The binder covered a surface of a DUF3219 domain-containing protein from Bacillales made up of a helix, the loop that follows it and the neighboring strands. Tyrosines and aliphatic side chains lay there alongside several charged groups. The binder was an antibody Fv.

Target: MVKEMKLNDHTFELTGFEEREENGRLVVSVKFNVTSEEYHDVTTLLYEEVFNISVPEKDMKFKGVITNYLTSLDNLYEDGQTGEYQVTFTEIE

Starting design: VH: QVQLQQSGPRLVRPSQTLSLTCAISGDSLSSFLVQWNWIRQSPSRGLEWLGYTLQNPYPPNDYAVSVKSRITVNPDTSRNQFTLQLNSVTPEDTALYYCARYSVSGAFDYWGQGTLVTVSS VL: QSALTQPASVSGSPGQSITISCTGTSSLIGDSDIISWYQQHPDKAPKVLLYYVSLRASGVSSRFSGSKSGNTASLTISGLQAEDQADYHCSSRASGIKKVFGGGTKLTVL

A model of the two together, with the target as the first chain:
């Protein structure tokens, strides 16, 4: 199971990974956990909107954008919480 | 389905404060990775982004430089809505005002119905 | 004056293709992938057509396509239809997460 992904310069430990092709484009869906302590940094990163994505275990590198997302908690910015993020990236180059 | 319903006065006198409300249904003001925006439109300036708010503490609100000294956008979680407050208005603030959701999917994907506000004595 | 320049108007005949340009700086267009296009019919709110230069929003016809070359982004509408007559706006992300819009283009279908 794929365990690591980089978005720009930030490394995520994955709890889920799926890749597919849609309309000739690579589509990668991932799951990862975010703690209250990580919330600010992860949120700031994801608001960059366009990402250089790297999955070393698959020798995969592409430029992608977020095309779907879900989180298990709406109030992760409050102390003592851990939430699961599900994010789908679609290749744009 | 996400819907944005606007309300507020349509006539405001110069030097007063313009206040508009955008009520959200089918989504939450606190939703992850979205921004709640105000945009206005006039024949002379076209579409003009004014600013946004998030319920979460980061990133902080941001506003267009042209109105930054006079604008506040406030969330109201308890009523799942957000407001525009534009102080010291002049006739140049006459415009069709929209609220809109911006998703980090890269677009303003849902818009309110629009409120034409006239600033006149 | 808008930081993104669009032609004030364009026209075409049913069945033809037309292109609407949106020109800006390298930071707004050339080096940016965060470019979106909106269609606005009279008395209606804008509706998103394209985002990230060329991705179509849900339910948008494949007749609408987007591209970018240098500091110019382009919206192309093929197989023009009468209902395509509308205003079209481009948008990009300025410094931080501020947004900018082009001045708008009125498309007339003759």
């Amino acid at each position: 199971m794929v365990k690591e992904m980089k978005l720009n310069d930030h490394t995520f430990e994955l709890t889920g990974f799926e890749e597919r092709e849609e309309n000739g484009r690579l589509v990668v869906s991932v799951k990862f956990n975010v703690t209250s302590e990580e919330y600010h940094d992860v949120t700031t990163l994801l608001y960059e909107e366009v990402f250089n994505i790297s999955v070393p275990e698959k020798d995969m590198k592409f430029k992608g954008v977020i095309t779907n997302y879900l989180t298990s908690l709406d109030n992760l910015y409050e102390d003592g919480q851990t939430g699961e993020y599900q994010v789908t990236f679609t290749e744009i180059e | 389905q996400v819907q944005l319903q606007q309300s507020g006065p349509r006539l405001v006198r110069p030097s007063q404060t313009l206040s508009l409300t955008c009520a959200i249904s089918g989504d939450s003001l606190s939703s992850f990775l979205v921004q709640w925006n105000w945009i206005r439109q006039s024949p002379s300036r076209g579409l003009e982004w004014l600013g946004y708010t998030l319920q979460n503490p980061y990133p902080p609100n941001d506003y267009a430089v042209s109105v930054k000294s006079r604008i506040t956008v406030n969330p109201d979680t308890s009523r799942n809505q957000f407001t525009l407050q534009l102080n010291s208005v002049t006739p140049e603030d006459t415009a069709l005002y929209y609220c809109a959701r911006y998703s980090v999917s890269g677009a303003f994907d849902y818009w309110g119905q629009g409120t034409l506000v006239t600033v006149s004595s | 004056q808008s930081a993104l320049t669009q032609p004030a108007s364009v026209s075409g005949s049913p069945g033809q293709s037309i292109t609407i340009s949106c020109t800006g700086t390298s930071s707004l267009i050339g080096d940016s992938d965060i470019i979106s296009w909106y269609q606005q019919h009279p008395d209606k709110a804008p509706k998103v057509l394209l985002y990230y230069v060329s991705l179509r929003a849900s339910g948008v016809s494949s007749r609408f396509s987007g591209s970018k070359s240098g500091n110019t982004a382009s919206l192309t509408i093929s197989g023009l239809q009468a209902e395509d007559q509308a205003d079209y706006h481009c948008s990009s992300r300025a410094s931080g997460i501020k947004k900018v819009f082009g001045g708008g283009t009125k498309l007339t279908v003759l």

All structures and outcomes were computed, with the effect of each change inferred from a model's assessment of the interface rather than measured. Binder residues are marked VH or VL, unmarked residues are the target's, and numbering is sequential along each chain.

The first variant carried VL D33→M in CDR-L1. The aspartate had rested against V50 and I92 and formed a salt bridge with K63, close to the like charge of E93. Next to the starting design, this variant was predicted to bind worse. Methionine touched I92 and E93 but gave up V50 and K63, suggesting that those contacts were worth more than relief from the repulsion.

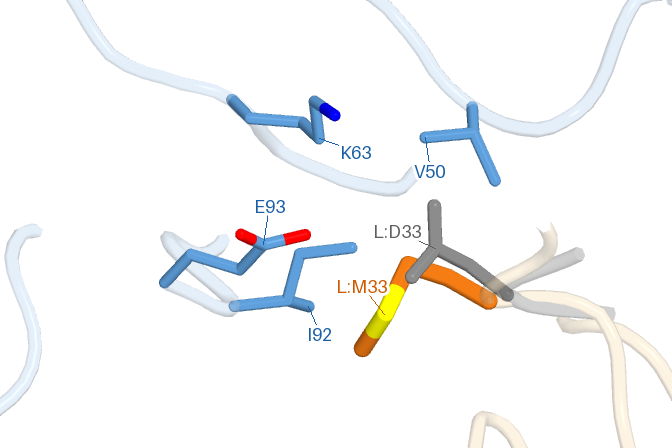
VL D33→M, with the old side chain in gray, the new one in orange and target residues V50, K63, I92 and E93 in blue. The close-ups each come from a single predicted structure, whose polar contacts are dashed; some don't hold up in repeat predictions, and the text doesn't count them.

VH Y102→F in CDR-H3 was paired with VL R93→K in CDR-L3. The tyrosine had hydrogen-bonded to E49, while the arginine formed a salt bridge with E49 and bonded to the Y47 backbone. The computed effect on binding was severely detrimental. No reliable pose emerged. Removing the hydroxyl and the guanidinium together may have left E49 poorly held.

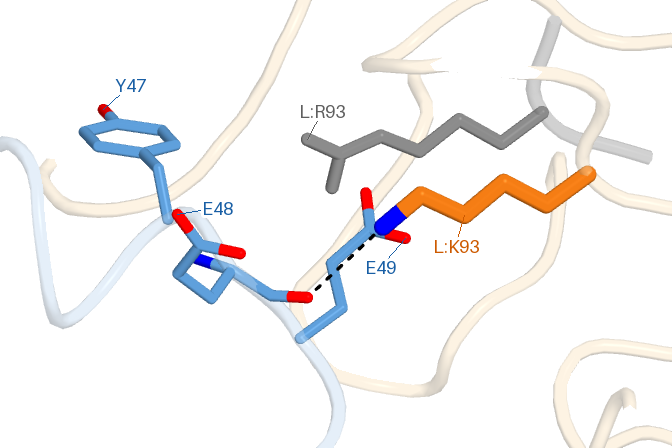
VL R93→K beside Y47, E48 and E49.

VH L33→M altered a CDR-H1 leucine lying against L46, Y47 and Y69, and the accompanying VH S105→W altered a CDR-H3 serine that grazed I66. This mutant was expected to bind far less avidly than the start. The model could not place it with confidence, so no contacts explained the loss, though a bulky, rigid indole may have been hard to fit.

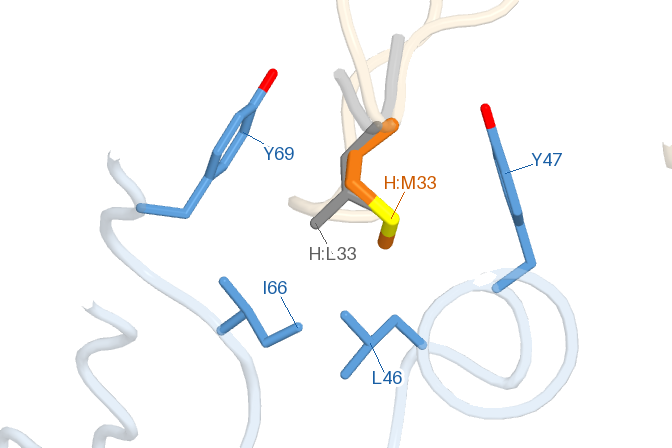
VH L33→M among L46, Y47, I66 and Y69.

VH Y102→L and VL R93→Y replaced the side chains that gave E49 its hydrogen bond and salt bridge. Predicted affinity fell sharply, and the pose was uncertain. A leucine side chain cannot donate a hydrogen bond and tyrosine has no positive charge, so the pair probably suited the carboxylate poorly.

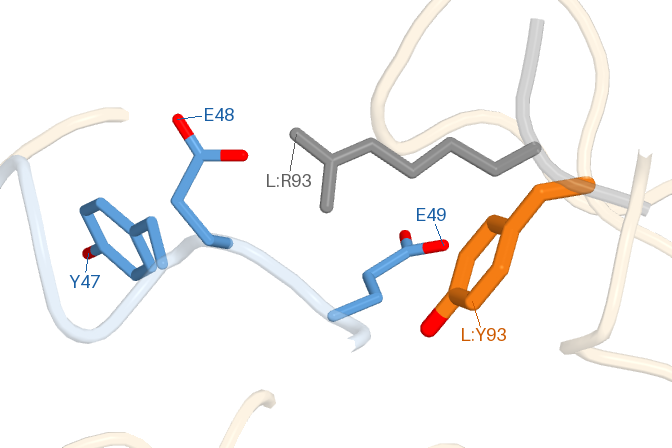
VL R93→Y with Y47, E48 and E49.

VH Q35→I changed a CDR-H1 glutamine that leaned on Y47. Modelled binding improved, and this became the best design so far. Isoleucine kept the contact, plausibly offering the aromatic ring a better nonpolar partner. A salt bridge also appeared between VL K99 and E49 and may have contributed.

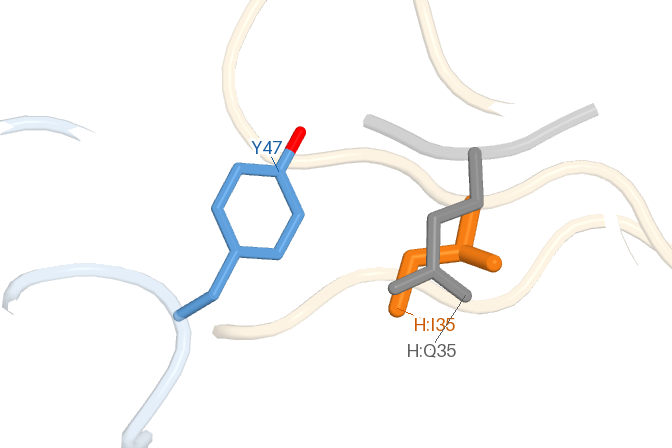
VH Q35→I next to Y47.

On that background, VH L33→I was combined with VH Y102→N. The leucine had touched L46, Y47, I66 and Y69, and the tyrosine had bonded to E49. Compared with the best design so far, the variant was predicted to bind far worse. Isoleucine retained all but I66, whereas asparagine hardly reached E49, and VH V104 slid from Y47 and E49 toward I66. The weakened hold on E49 seemed the likelier cause, although this variant did not separate the changes.

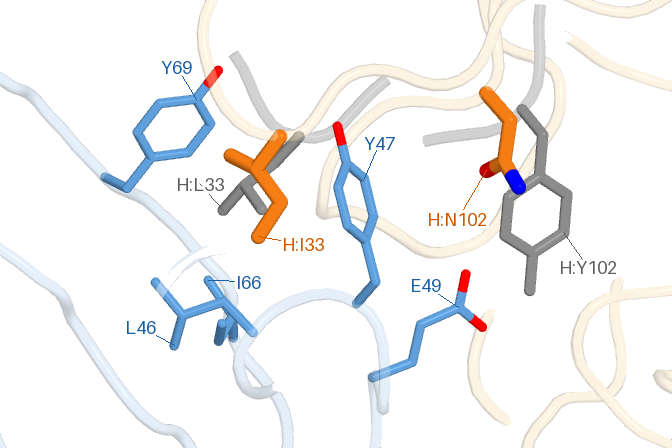
VH L33→I and VH Y102→N with L46, Y47, E49, I66 and Y69.

VH Q55→Y, at a CDR-H2 position just brushing Y77, came with VH V104→T, at a CDR-H3 valine set against Y47 and E49. The predicted effect on binding was about neutral, and neither was kept. The new tyrosine packed against Y77 and hydrogen-bonded to it, but VH N56 lost its contact there and threonine only skimmed I66. Gains and losses may have cancelled.

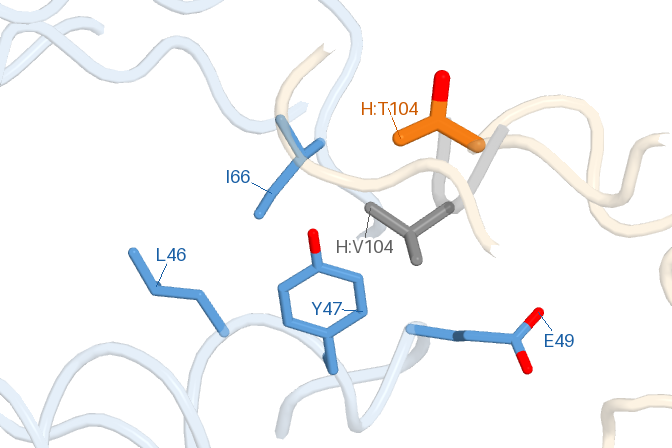
VH V104→T near L46, Y47, E49 and I66.

Another variant joined VH L54→M, where the CDR-H2 leucine lightly touched Y47, to VH Y102→N, where the tyrosine bonded to E49. It was expected to bind much less avidly than the best design so far. There was no dependable pose to inspect, but shortening the partner of E49 was again a plausible cause.

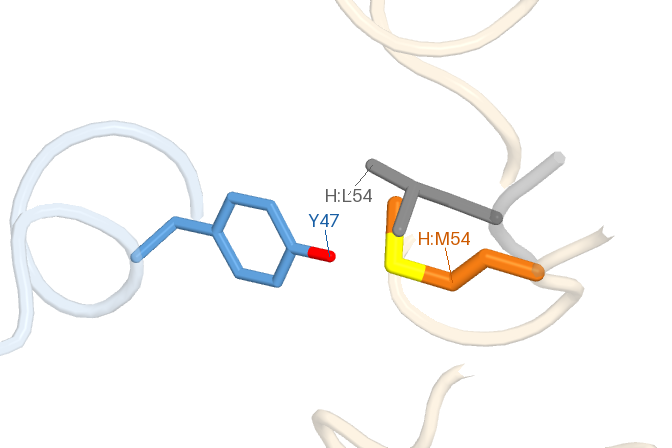
VH L54→M beside Y47.

VL R93→K was then tried alone. Besides its salt bridge with E49, the arginine had packed against E48 and bonded to the backbone of Y47 and E48. Predicted affinity went down. Lysine preserved only the salt bridge, which suggested that charge was not enough and that the branched guanidinium mattered for reaching the backbone.

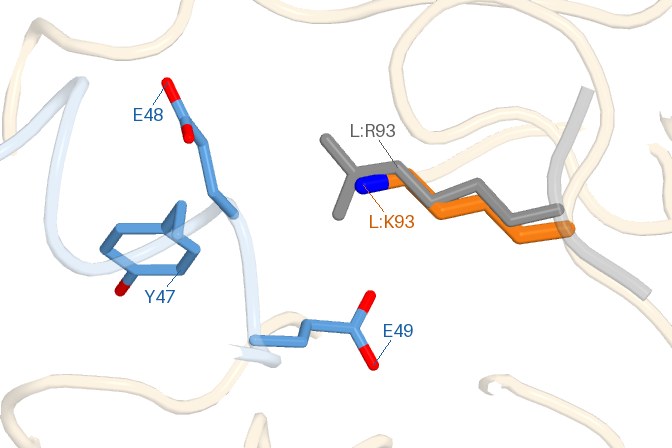
VL R93→K alongside Y47, E48 and E49.

VH V104→R replaced the valine against Y47 and E49, while VL Y52→I replaced a CDR-L2 tyrosine that bonded to E49 and lay on V50 and V65. Computed binding worsened. Arginine bonded to the L46 backbone and touched Y47 and I66, and isoleucine met only I92. VH F32 and VH L33 also lost backbone hydrogen bonds. The new contacts apparently did not repay the losses, though neither change could be blamed alone.

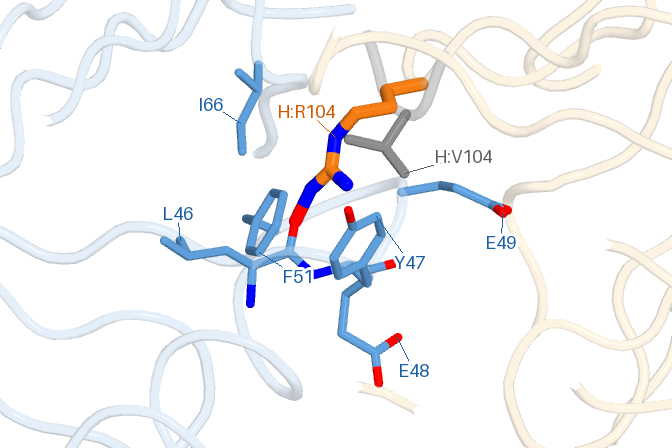
VH V104→R among L46, Y47, E48, E49, F51 and I66.

VH Y102→V changed only the tyrosine that packed against E49 and hydrogen-bonded to it. Against the best design so far, the variant was predicted to bind far worse. Valine scarcely touched E49, and VH V104 shifted from Y47 and E49 to I66 and Y69. This isolated the position's importance, which probably lay in the ring's reach and the hydroxyl at its tip.

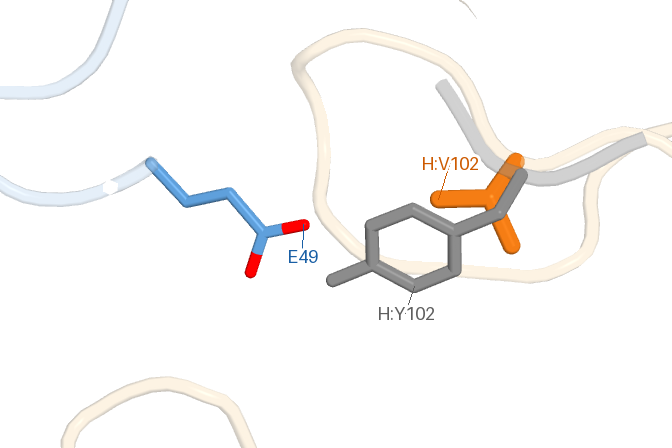
VH Y102→V with E49.

VH F32→L was made together with VH S105→R. The CDR-H1 phenylalanine had lain against L46, Y69 and Y85, with a backbone hydrogen bond to Y69, and the serine had made glancing contact with I66, T67 and Y69. The modelled effect on binding was favorable, and both were carried forward. Leucine kept the backbone bond and touched T71, D74, L76 and Y85, while arginine packed along I66, T67 and Y69. VH L33 and VH Y58 gained backbone bonds to Y69 and Y39, respectively, although some packing on Y47 and E49 was lost. Fuller coverage of the strand may have helped, but the credit belonged to the pair.

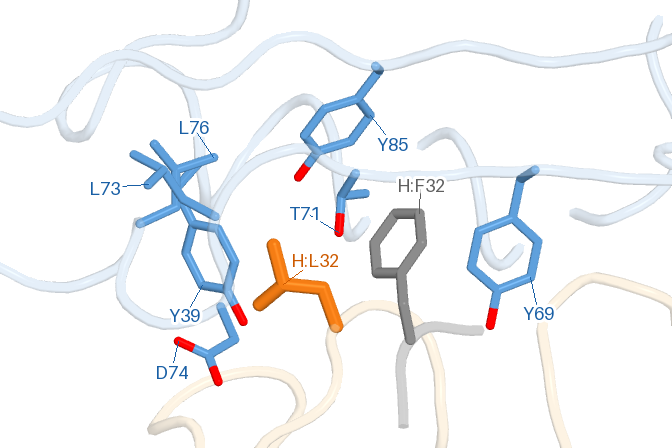
VH F32→L with Y39, Y69, T71, L73, D74, L76 and Y85.

Next came VH Y58→N and VL D33→T. The CDR-H2 tyrosine had contacted H40, T43 and T44, with a hydrogen bond to T44 and a backbone bond to Y39. The aspartate still paired with K63 and touched V50 and I92. The mutant was expected to bind less avidly than the best design so far. Asparagine retained only H40 and threonine only I92, and the CDR-H1 backbone bonds to Y69 disappeared. Reduced coverage of the helix, the missing salt bridge or both could have been responsible.

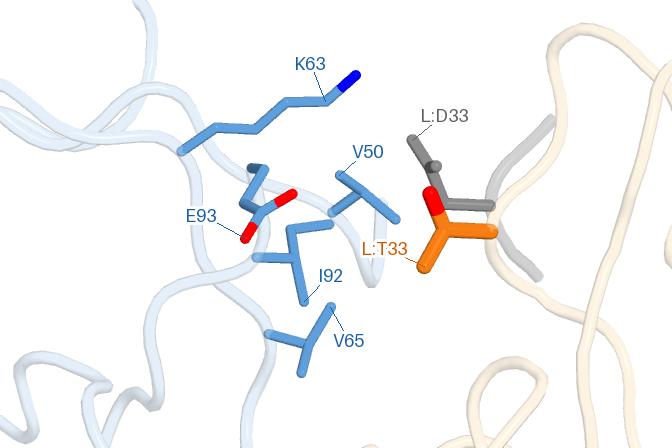
VL D33→T near V50, K63, V65, I92 and E93.

VH S30→N changed a CDR-H1 serine at the fringe of D74, and VH V104→Y changed a valine by then nestled among L46, Y47, I66 and Y69. Predicted affinity for the pair dropped steeply. Asparagine merely grazed Y77, while tyrosine lay along I66, T67, N68 and Y69, away from L46 and Y47. The ring may have been too large for the space between helix and strand, though it was not tested alone.

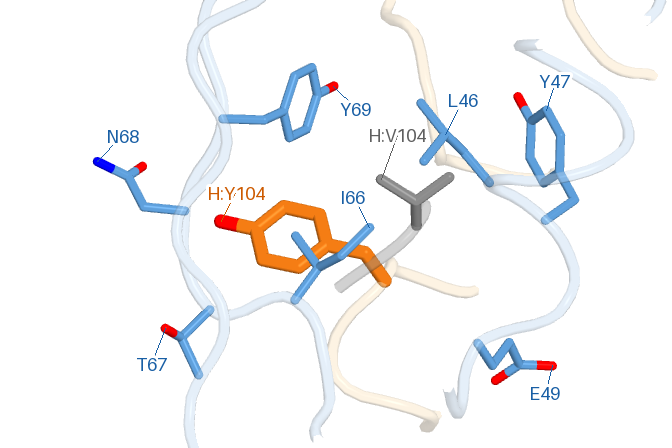
VH V104→Y with L46, Y47, E49, I66, T67, N68 and Y69.

VH P60→K replaced a CDR-H2 proline with no persistent target contact, and VH G106→S replaced a CDR-H3 glycine that only just reached E49. Predicted binding with the two improved, and both were kept. Neither new residue held a stable contact, so direct interactions did not explain the gain. Elsewhere, VH L32 moved from D74 and L76 to T43 and Y69, and VH L33 regained Y47 while losing its backbone bond to Y69. Replacing proline and glycine may have altered the loops' preferred shapes.

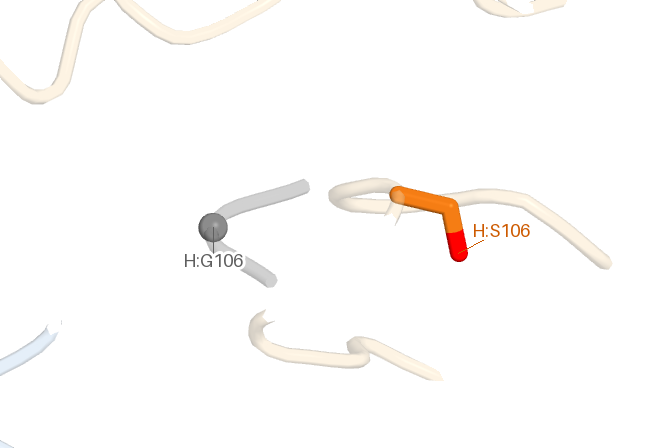
VH G106→S, with the old binder laid onto the new pose and no target residue close enough to draw.

The best design overall carried VH F32→L, VH Q35→I, VH P60→K, VH S105→R and VH G106→S, with VL unchanged. It was predicted to bind far better than the start, and its interface was modelled with confidence.

Final design: VH: QVQLQQSGPRLVRPSQTLSLTCAISGDSLSSLLVIWNWIRQSPSRGLEWLGYTLQNPYPKNDYAVSVKSRITVNPDTSRNQFTLQLNSVTPEDTALYYCARYSVRSAFDYWGQGTLVTVSS VL: QSALTQPASVSGSPGQSITISCTGTSSLIGDSDIISWYQQHPDKAPKVLLYYVSLRASGVSSRFSGSKSGNTASLTISGLQAEDQADYHCSSRASGIKKVFGGGTKLTVL

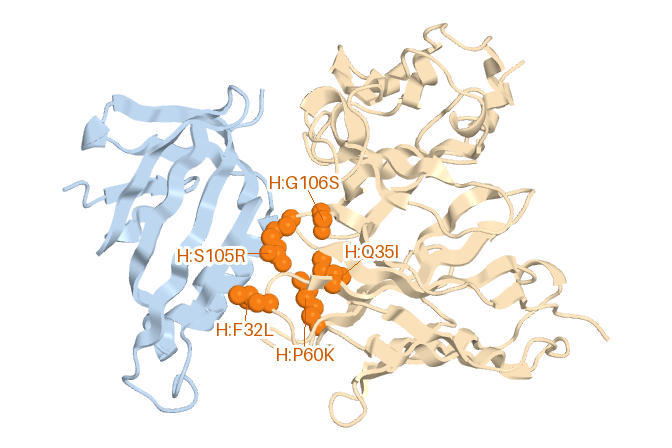
The whole final complex, with the target in pale blue, the binder in pale orange and side chains that differ from the start as orange spheres.

Above all, the predictions favored surrounding E49 with hydrogen-bond donors and positive charge: tyrosines at VH 102 and VL 52, arginine at VL 93 and lysine at VL 99. On the patch around T43, L46, Y47, Y69 and Y85, they favored the aliphatic set VH L32, VH L33, VH I35 and VH L54. The best design also had a compact side chain at VH 104, a long, flexible arginine at VH 105 along the strand, VH Y58 against H40 and the acidic VL D33 opposite K63. The clearest things to avoid were shortening VH Y102, substituting lysine for VL R93 and removing the charge of VL D33. Large residues at VH 104 and tryptophan at VH 105 also looked unfavorable, though that evidence came only from paired changes.